# Minibinder interface with an Oscillospiraceae DUF1795 protein

The target was the DUF1795 domain-containing protein from Oscillospiraceae bacterium.

Target sequence: MNNTILLECENFSLSLDFQVFESDISYSSNTILSVSVSSEGFSASTTMDIDIKDIQTFCNELQKTYDSLKGEAKIQEPYGNQQYILFTGDKKGHIFVSGMLNSNGASGFWQELKFENCLDQTFLPQFLRKLTALSSKYTK

Starting binder: GKKGKKFLSEEHRKYIFRKAEREIERIARILKRRKLSEEERERLRNILEGSIEEFEVLIKHFENAEGNNKEFVERAKEKKERLEKLLKEVER

Computed backbone of the complex, before any changes:
């Protein structure tokens, strides 16, 4: 099942594509999350292994962050803690996105992207609505 | 309920083992090719510890699950042992 969700802003884009192992929801690593990021001319594409149920928590926290412009919301792997995508509010009217992504290529070369950017918040409601709708399919 | 335990799907099992093999080979190639900074060592340690933890969870689950899971558990233990060997190499 392809569930691609986009956040596209000036000088920053994020694409999340969820492949859920639907018969294995009880196992905490039940979803392959394909991530593509472009931030100020630097880009990465990779995968994260996640629990789709944690996306509901992420959506709730991001909604609070959007509403208050304070706090944070994070997508992170349950094992290893190397890869994450983090949204933070600064209580000054900004929401920032940051993260760390690693290559998982077979070549044995090391690639990583540590990124940060300031978001145009007007794009967050649609992103959040779509992501919430997706997460609801797996928590009902 | 009565549906608390279930086996990983065949597709998901294939993914888990294929990913582990790719990770083991990738890290082995990195270690063979060059010296690592302390920061790079720590990142590889975290990756390896995370993968080891995941296999520990899977092994414990399937050792206690109904049905014949010996082949899965043996294969998972083999991957875990190779990950542990790489972790020792990262730590010297």
């Amino acid at each position: 099942m392809n569930n691609t969700i986009l956040l596209e802003c000036e000088n920053f884009s994020l694409s999340l594509d969820f492949q859920v192992f639907e018969s294995d929801i009880s196992y905490s690593s039940n979803t392959i999350l394909s991530v593509s990021v472009s931030s100020e001319g630097f880009s990465a594409s990779t995968t994260m292994d996640i629990d789709i149920k944690d996306i509901q928590t992420f959506c709730n926290e991001l909604q609070k962050t959007y509403d208050s412009l304070k706090g944070e919301a994070k997508i992170q792997e349950p094992y290893g803690n190397q890869q994450y995508i983090l949204f933070t509010g600064d209580k000054k009217g900004h929401i920032f996105v940051s993260g760390m992504l690693n290559s998982n290529g077979a070549s044995g070369f090391w690639q990583e992207l540590k990124f940060e950017n300031c978001l145009d918040q007007t794009f967050l409601p649609q992103f959040l609505r779509k992501l919430t709708a997706l997460s609801s399919k797996y928590t009902k | 309920g009565k549906k608390g335990k279930k086996f990983l799907s065949e597709e998901h099992r294939k993914y888990i083992f294929r990913k582990a093999e790719r990770e083991i080979e990738r890290i082995a190639r990195i270690l063979k090719r060059r010296k690592l900074s302390e920061e790079e060592r720590e990142r590889l340690r975290n990756i390896l510890e995370g993968s080891i933890e995941e296999f520990e969870v899977l092994i414990k689950h399937f050792e206690n699950a109904e049905g014949n899971n010996k082949e899965f558990v043996e294969r998972a233990k083999e991957k875990k042992e190779r990950l542990e060997k790489l972790l020792k190499e990262v730590e010297r």

All structures and effects on binding described here were computed, not measured.

## Contacts around target Trp110 and Tyr27

The first mutant changed binder arginine 26 to methionine, glycine 50 to serine and glutamate 54 to arginine. Arg26 and Gly50 had only grazed the target, while Glu54 hydrogen-bonded to target Tyr27 and lay against Tyr79. The modelled interaction got weaker, leaving the starting design as the baseline. Met26 covered target Gly108 to Trp110, Ser50 bonded to target backbone and Arg54 paired with target Asp49, but lost bonds to Tyr27, Asp24 and Ser29 may have outweighed these gains.

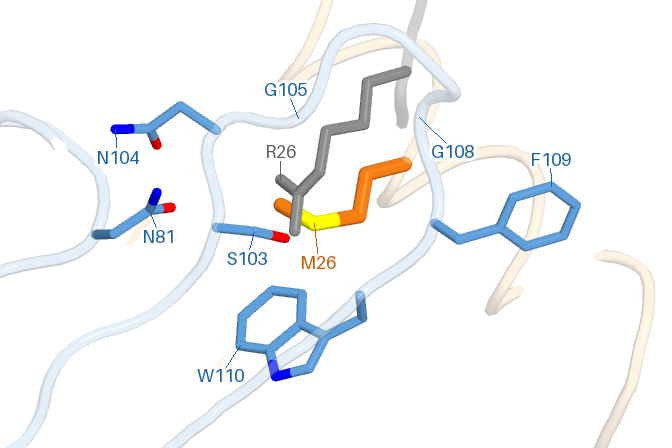
Arginine 26 to methionine near target Gly108, Phe109 and Trp110, with the old side chain gray, the new one orange and target residues blue. These views use one predicted model apiece and draw its polar contacts as dashes; the text follows the consensus of the predictions, so the two can differ.

Glutamate 40 to serine and arginine 43 to isoleucine altered two helix 2 residues resting on target Trp110, with Arg43 also salt-bridged to target Glu112. The pair was predicted to impair binding. Ile43 still met Trp110 but could not pair with a charge, and Ser40 lost contact, either of which could explain the decline.

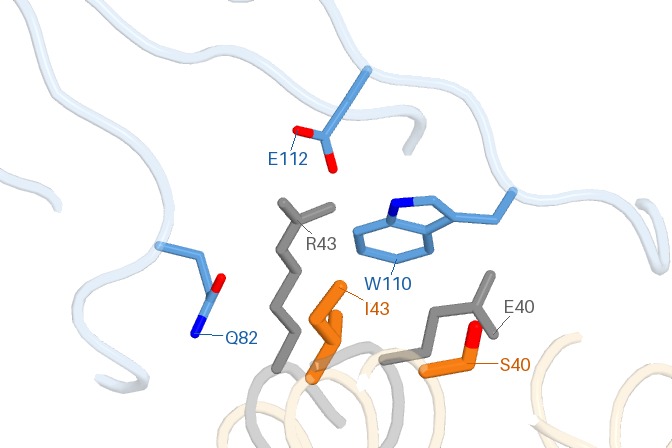
Glutamate 40 to serine and arginine 43 to isoleucine, beside target Gln82, Trp110 and Glu112.

Next came isoleucine 30 to threonine and glutamate 40 to aspartate. Both original residues touched target Trp110, and Ile30 also met Gly108. The result was predicted to be neutral, and the baseline stayed. Neither replacement reached Trp110, but the Thr30 hydrogen bond to the target's Gly108 backbone perhaps compensated.

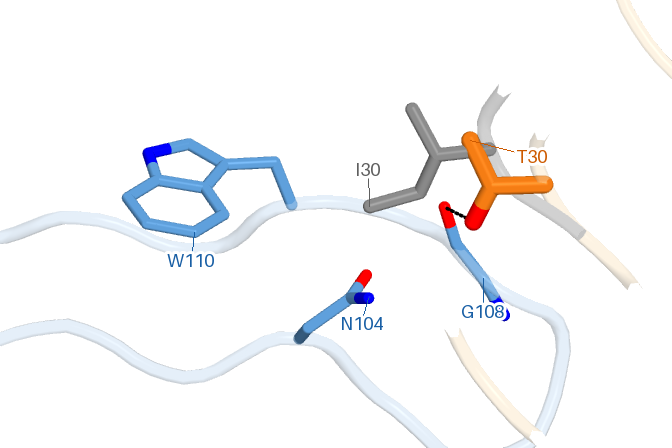
Isoleucine 30 to threonine, with target Asn104, Gly108 and Trp110.

Leucine 44 to tyrosine was combined with glutamate 54 to aspartate, at helix 2 positions facing target Trp110 and the Tyr27/Tyr79 pair, respectively. This was computed to be highly unfavorable. Tyr44 found no stable partner, and the shorter Asp54 kept the Tyr27 bond but missed Tyr79. Binder Ile30 and Arg33 also lost contacts, suggesting a looser hold around target Trp110.

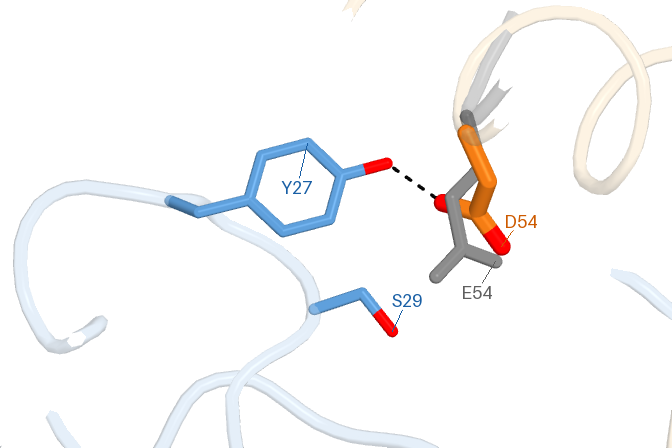
Glutamate 54 to aspartate near target Tyr27 and Ser29, with the old binder overlaid on the new pose.

## Along binder helix 1 and its flanking loops

Arginine 22 to leucine and arginine 33 to valine replaced one residue lying on target Ala106 and another that bonded to the Gly108 backbone and touched Phe109. The modelled interaction became much weaker. Leu22 retained Ala106, whereas Val33 made no lasting contact, probably lacking the reach and hydrogen-bond donors of arginine.

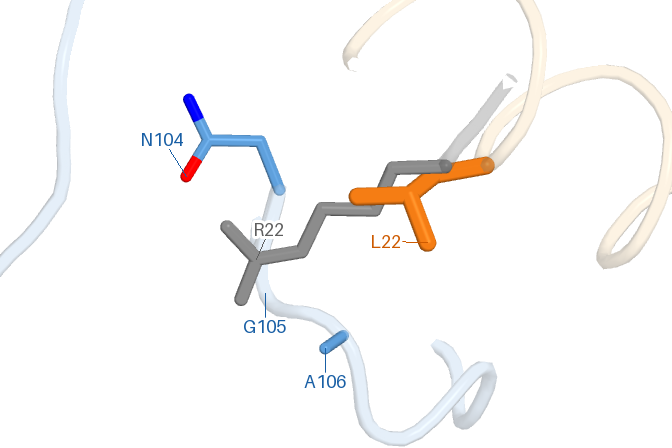
Arginine 22 to leucine beside target Asn104, Gly105 and Ala106.

Another mutant carried tyrosine 15 to aspartate and isoleucine 30 to glutamine. Tyr15 had rested on target Phe21 and Ile32 while hydrogen-bonding to Asp49, and Ile30 lay on target Gly108 and Trp110. The combination was predicted to be severely deleterious, and no reliable binding pose emerged. Removing the ring and placing a negative charge near Asp49 was a plausible cause.

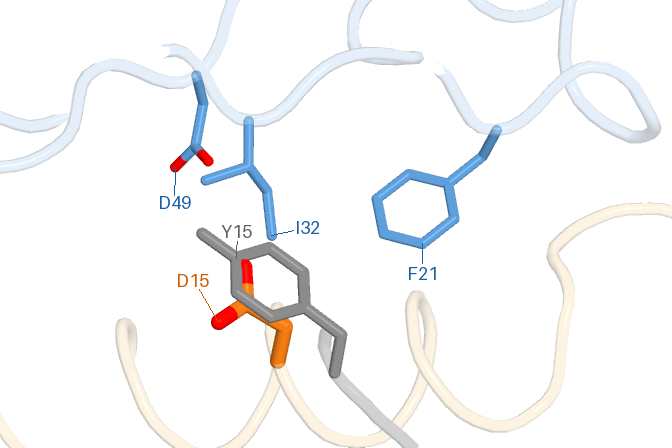
Tyrosine 15 to aspartate, with target Phe21, Ile32 and Asp49.

Leucine 8 to aspartate and asparagine 46 to aspartate affected a loop residue against target Asp24 and Tyr27 and a helix 2 residue against target Gln82. Together they were predicted to impair binding greatly. Both aspartates merely brushed the target, and binder Ser9 lost its backbone bond to Asp24, which may have repelled Asp8.

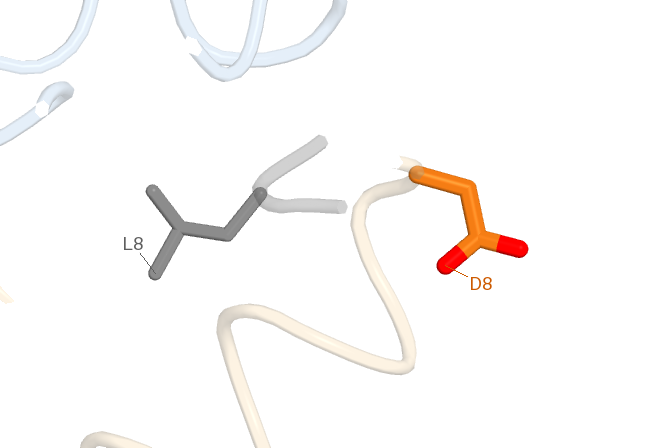
Leucine 8 to aspartate, with the old binder overlaid on the new pose.

Three swaps followed: glutamate 11 to arginine, arginine 29 to glutamate and valine 57 to alanine. Glu11 had touched target Phe21, Arg29 had bonded to the target's Ala106 backbone, and Val57 had skimmed target Tyr27 and Tyr79. The set was computed to be unfavorable. Arg11 kept Phe21, but Glu29 could not donate a bond to a backbone carbonyl, a likely cost.

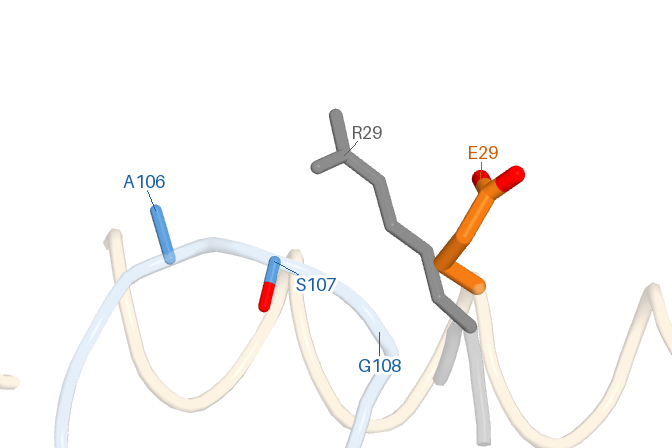
Arginine 29 to glutamate beside target Ala106, Ser107 and Gly108.

Tyrosine 15 to tryptophan enlarged the ring by target Phe21, Ile32 and Asp49, while arginine 34 to histidine changed a residue grazing target Trp110. Predicted binding weakened sharply. Trp15 kept Ile32 and the Asp49 bond but traded Phe21 for Thr47, so its bulk may have fitted poorly. His34 held no contact.

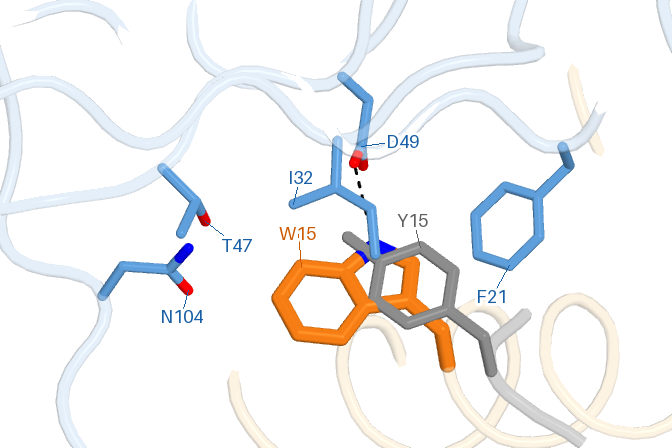
Tyrosine 15 to tryptophan among target Phe21, Ile32, Thr47 and Asp49.

## The target Tyr79 face and Asp24 loop

Arginine 26 to methionine returned with glutamate 53 to phenylalanine and glutamate 54 to tyrosine. Arg26 had been loosely engaged, both glutamates lay on target Tyr79, and Glu54 also bonded to Tyr27. The mutant was predicted to be strongly deleterious. Met26 met target Gly108 and Trp110, and both new rings touched Tyr79. However, binder Tyr54 and His12 missed Tyr27, suggesting that the added packing disturbed the target's Asp24 loop contacts.

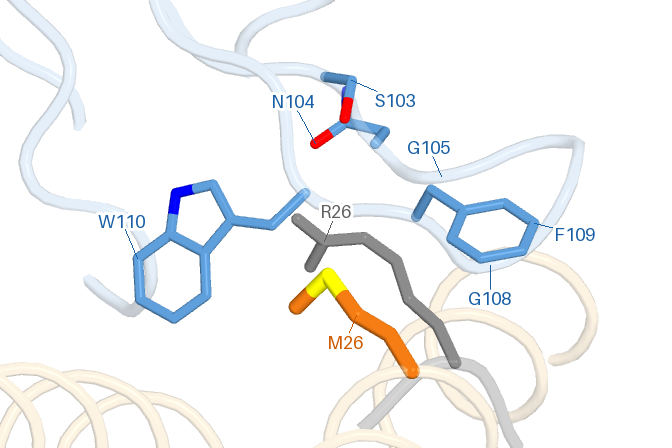
Arginine 26 to methionine near target Ser103, Gly108 and Trp110.

Serine 9 to tyrosine, arginine 22 to valine and arginine 29 to histidine were tested together. Ser9 had bonded twice to target Asp24, and both arginines contacted target Ala106. This was computed to be very unfavorable, with no dependable pose for the complex. Disturbing two separate patches may have been too much.

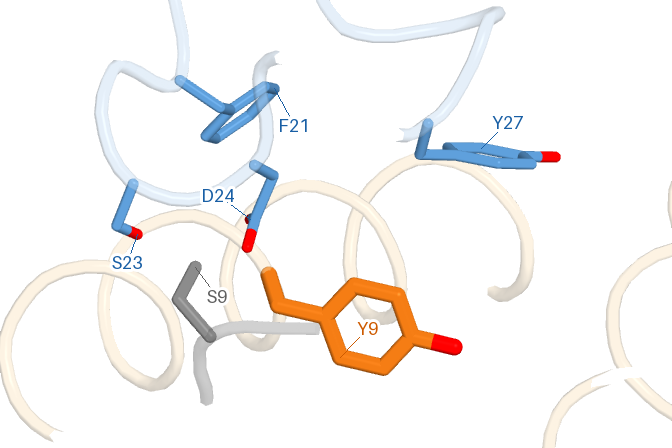
Serine 9 to tyrosine near target Asp24 and Tyr27, with the mutant overlaid on the earlier pose.

The following mutant combined leucine 8 to asparagine, histidine 12 to phenylalanine and isoleucine 47 to tyrosine. Leu8 and His12 had shared target Asp24 and Tyr27, with His12 hydrogen-bonding to Asp24 and the Ser29 backbone; Ile47 had no partner. The modelled interaction got far weaker. Tyr47 reached target Gly80 and Asn81, but Asn8 disengaged. Phe12 packed much as histidine had while lacking its bonding nitrogens, which probably contributed.

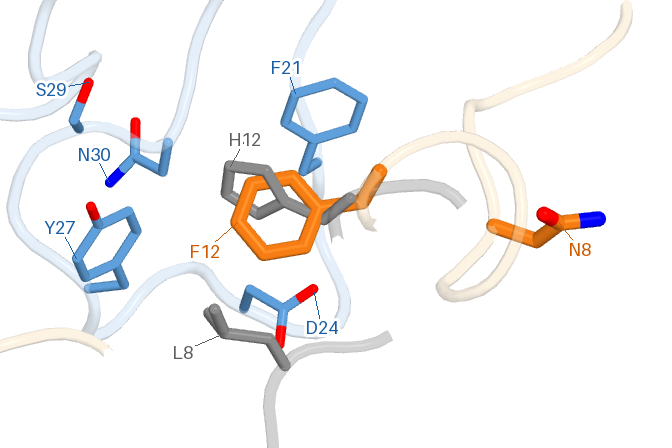
Histidine 12 to phenylalanine and leucine 8 to asparagine, with target Phe21, Asp24, Tyr27 and Ser29.

## The target Asn104 loop and Asp49 patch

Phenylalanine 7 to threonine changed a loop residue skimming target Asp24, and leucine 44 to phenylalanine changed one resting on target Trp110. The pair was predicted to improve binding and became the baseline. Thr7 remained peripheral and Phe44 stayed on Trp110, while binder Glu25 gained target Ala106 and binder Arg26 gained target Ser103 and Ser107. Better seating of that loop may have helped, though the contacts did not explain why Phe44 held Trp110 when Tyr44 had not.

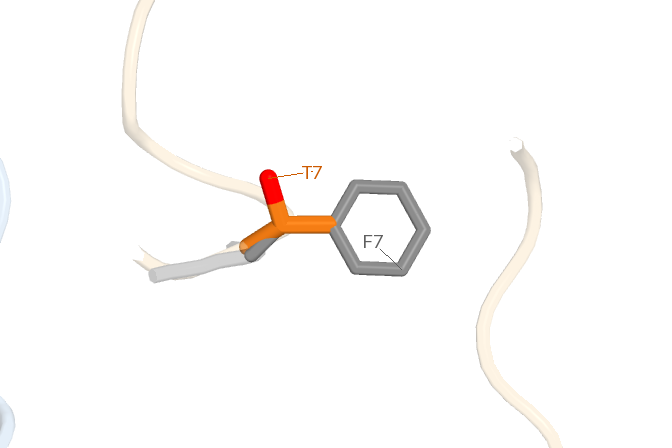
Phenylalanine 7 to threonine in the binder.

On this baseline, leucine 8 to arginine and tyrosine 15 to methionine replaced the residues against target Asp24/Tyr27 and Phe21/Ile32/Asp49, respectively. They were predicted to impair binding severely, and the binder could not be placed with confidence. Methionine lacked a ring and a donor for Asp49, although losing Leu8 could have mattered as much.

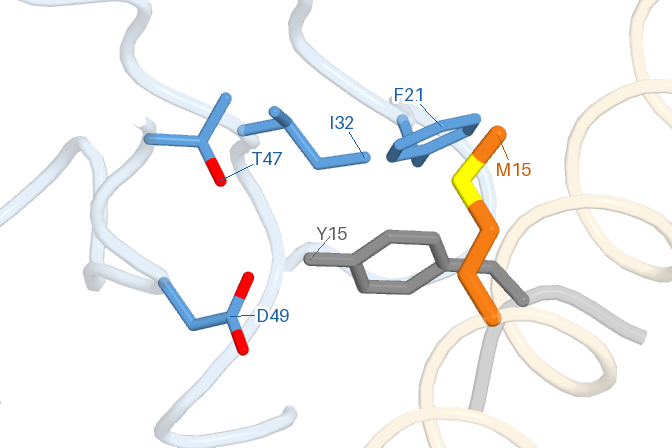
Tyrosine 15 to methionine, with target Phe21, Ile32, Thr47 and Asp49.

Arginine 33 to methionine was paired with leucine 58 to methionine. Arg33 had held target Gly108 and Phe109, and Leu58 touched target Tyr27. The outcome was computed to be unfavorable. Met58 preserved its contact, but Met33 disengaged as valine had, suggesting that length without a hydrogen-bond donor was insufficient.

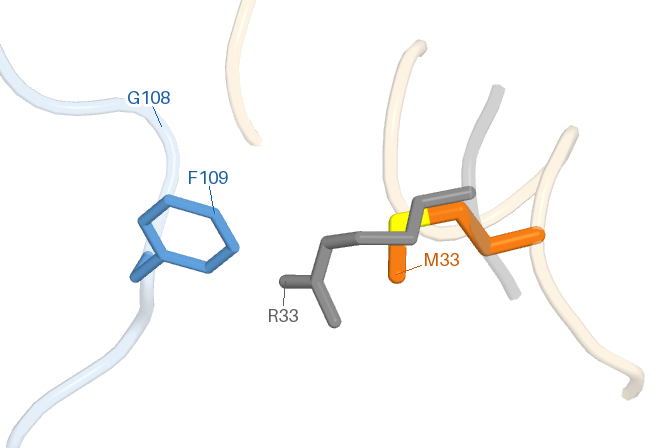
Arginine 33 to methionine beside target Gly108 and Phe109.

Arginine 26 to methionine and glutamate 54 to tyrosine were then tried as a pair. Arg26 now bonded twice to target Ser103, while Glu54 still bonded to target Tyr27. The modelled interaction weakened greatly. Met26 packed along target Gly108 to Trp110, and Tyr54 against target Ser29 and Tyr79. Both had exchanged hydrogen bonds for packing, apparently a poor trade.

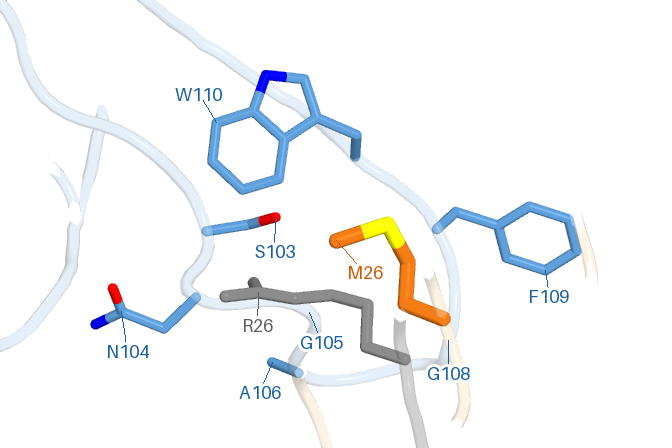
Arginine 26 to methionine, with target Ser103, Gly105, Phe109 and Trp110.

Tyrosine 15 to lysine, arginine 22 to leucine and glutamate 53 to glutamine altered residues contacting target Phe21/Ile32/Asp49, Asn104/Ala106 and Tyr79, respectively. The trio was predicted to be highly deleterious. Leu22 touched Asn104, Gln53 kept Tyr79 and Lys15 salt-bridged to Asp49, but the binder shifted and lost packing on target Asp24. Charge pairing seemingly could not replace the ring.

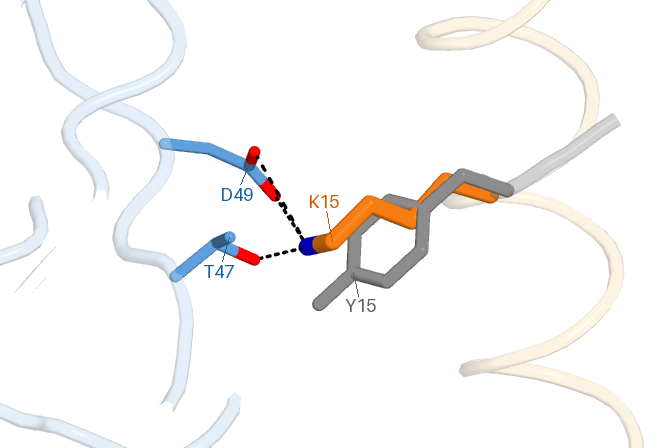
Lysine replacing tyrosine 15 near target Thr47 and Asp49, with the old binder overlaid on the new pose.

Lysine 2 to proline, tyrosine 15 to histidine and phenylalanine 44 to glutamine came next. Lys2 had no partner, Tyr15 occupied the target's Phe21/Ile32/Asp49 patch, and Phe44 lay on target Trp110. This mutant was predicted to be beneficial and became the baseline. Pro2 stayed free, His15 preserved the tyrosine's contacts, and Gln44 and binder Glu23 both hydrogen-bonded to target Asn104. Those new bonds plausibly helped, though no swap was tested alone.

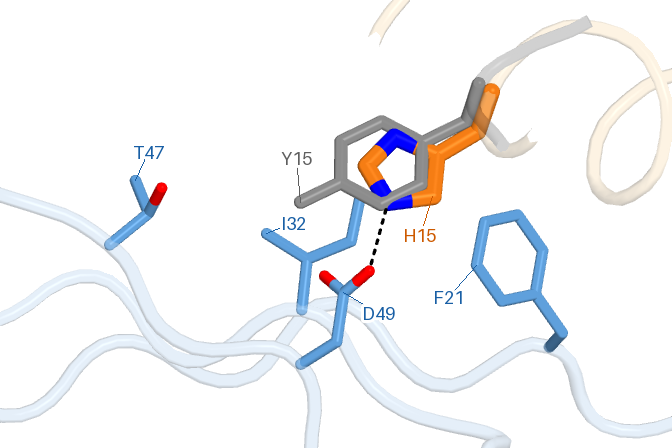
Tyrosine 15 to histidine among target Phe21, Ile32, Thr47 and Asp49.

Leucine 8 to valine and glutamate 53 to histidine changed residues against target Asp24/Tyr27 and Tyr79, respectively. The pair was computed to be strongly unfavorable. His53 kept Tyr79, but Val8 moved onto target Phe21, the binder slid, and Ser9 lost its backbone bond to target Asp24. Even a shorter hydrophobic residue seemed unable to fill leucine's role.

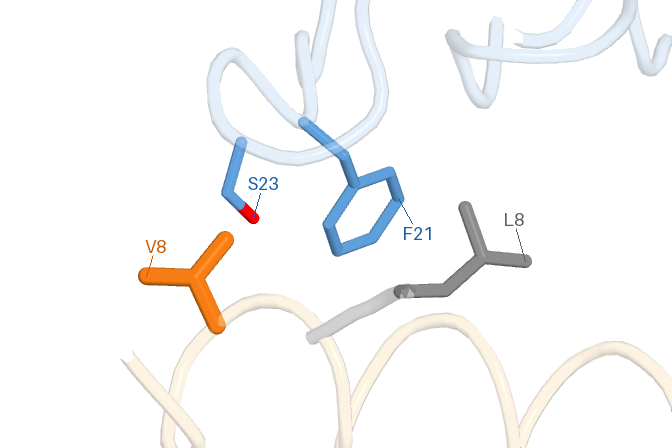
Leucine 8 to valine near target Phe21 and Ser23, with the old binder overlaid on the new pose.

## What the predictions favored

The best design had a confidently modelled interface and carried lysine 2 to proline, phenylalanine 7 to threonine, tyrosine 15 to histidine and leucine 44 to glutamine.

Final binder: GPKGKKTLSEEHRKHIFRKAEREIERIARILKRRKLSEEERERQRNILEGSIEEFEVLIKHFENAEGNNKEFVERAKEKKERLEKLLKEVER

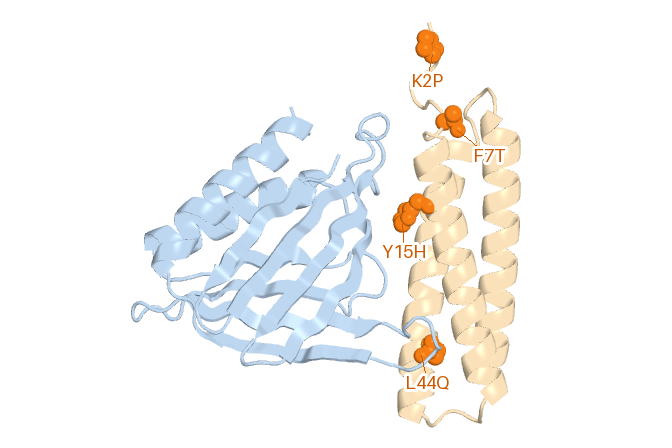
The final complex, with the target pale blue, the binder pale orange and side chains differing from the start as orange spheres.

Because swaps came in groups, preferences at single positions remained inferences. At the target's Asp24 loop, the predictions favored binder Leu8 for packing, with Ser9 and His12 for hydrogen bonds. Binder position 15 suited a single ring, histidine or tyrosine, that could touch target Phe21 and bond to Asp49, with binder Lys19 supplying a salt bridge.

Along target Asn104 to Trp110, they favored long hydrogen-bond donors at binder Arg26, Arg29 and Arg33, with Arg43 on Trp110. Position 44 could pack on Trp110 as phenylalanine or bond to Asn104 as glutamine. On binder helix 2, Glu53 and Glu54 stayed against target Tyr79 and Leu58 against Tyr27, although Glu54 ended up near the like-charged Asp49.

The predictions argued against replacing binder Leu8, putting acidic, flexible or oversized side chains at position 15, and trading the binder's hydrogen-bonding residues for hydrophobic packing alone.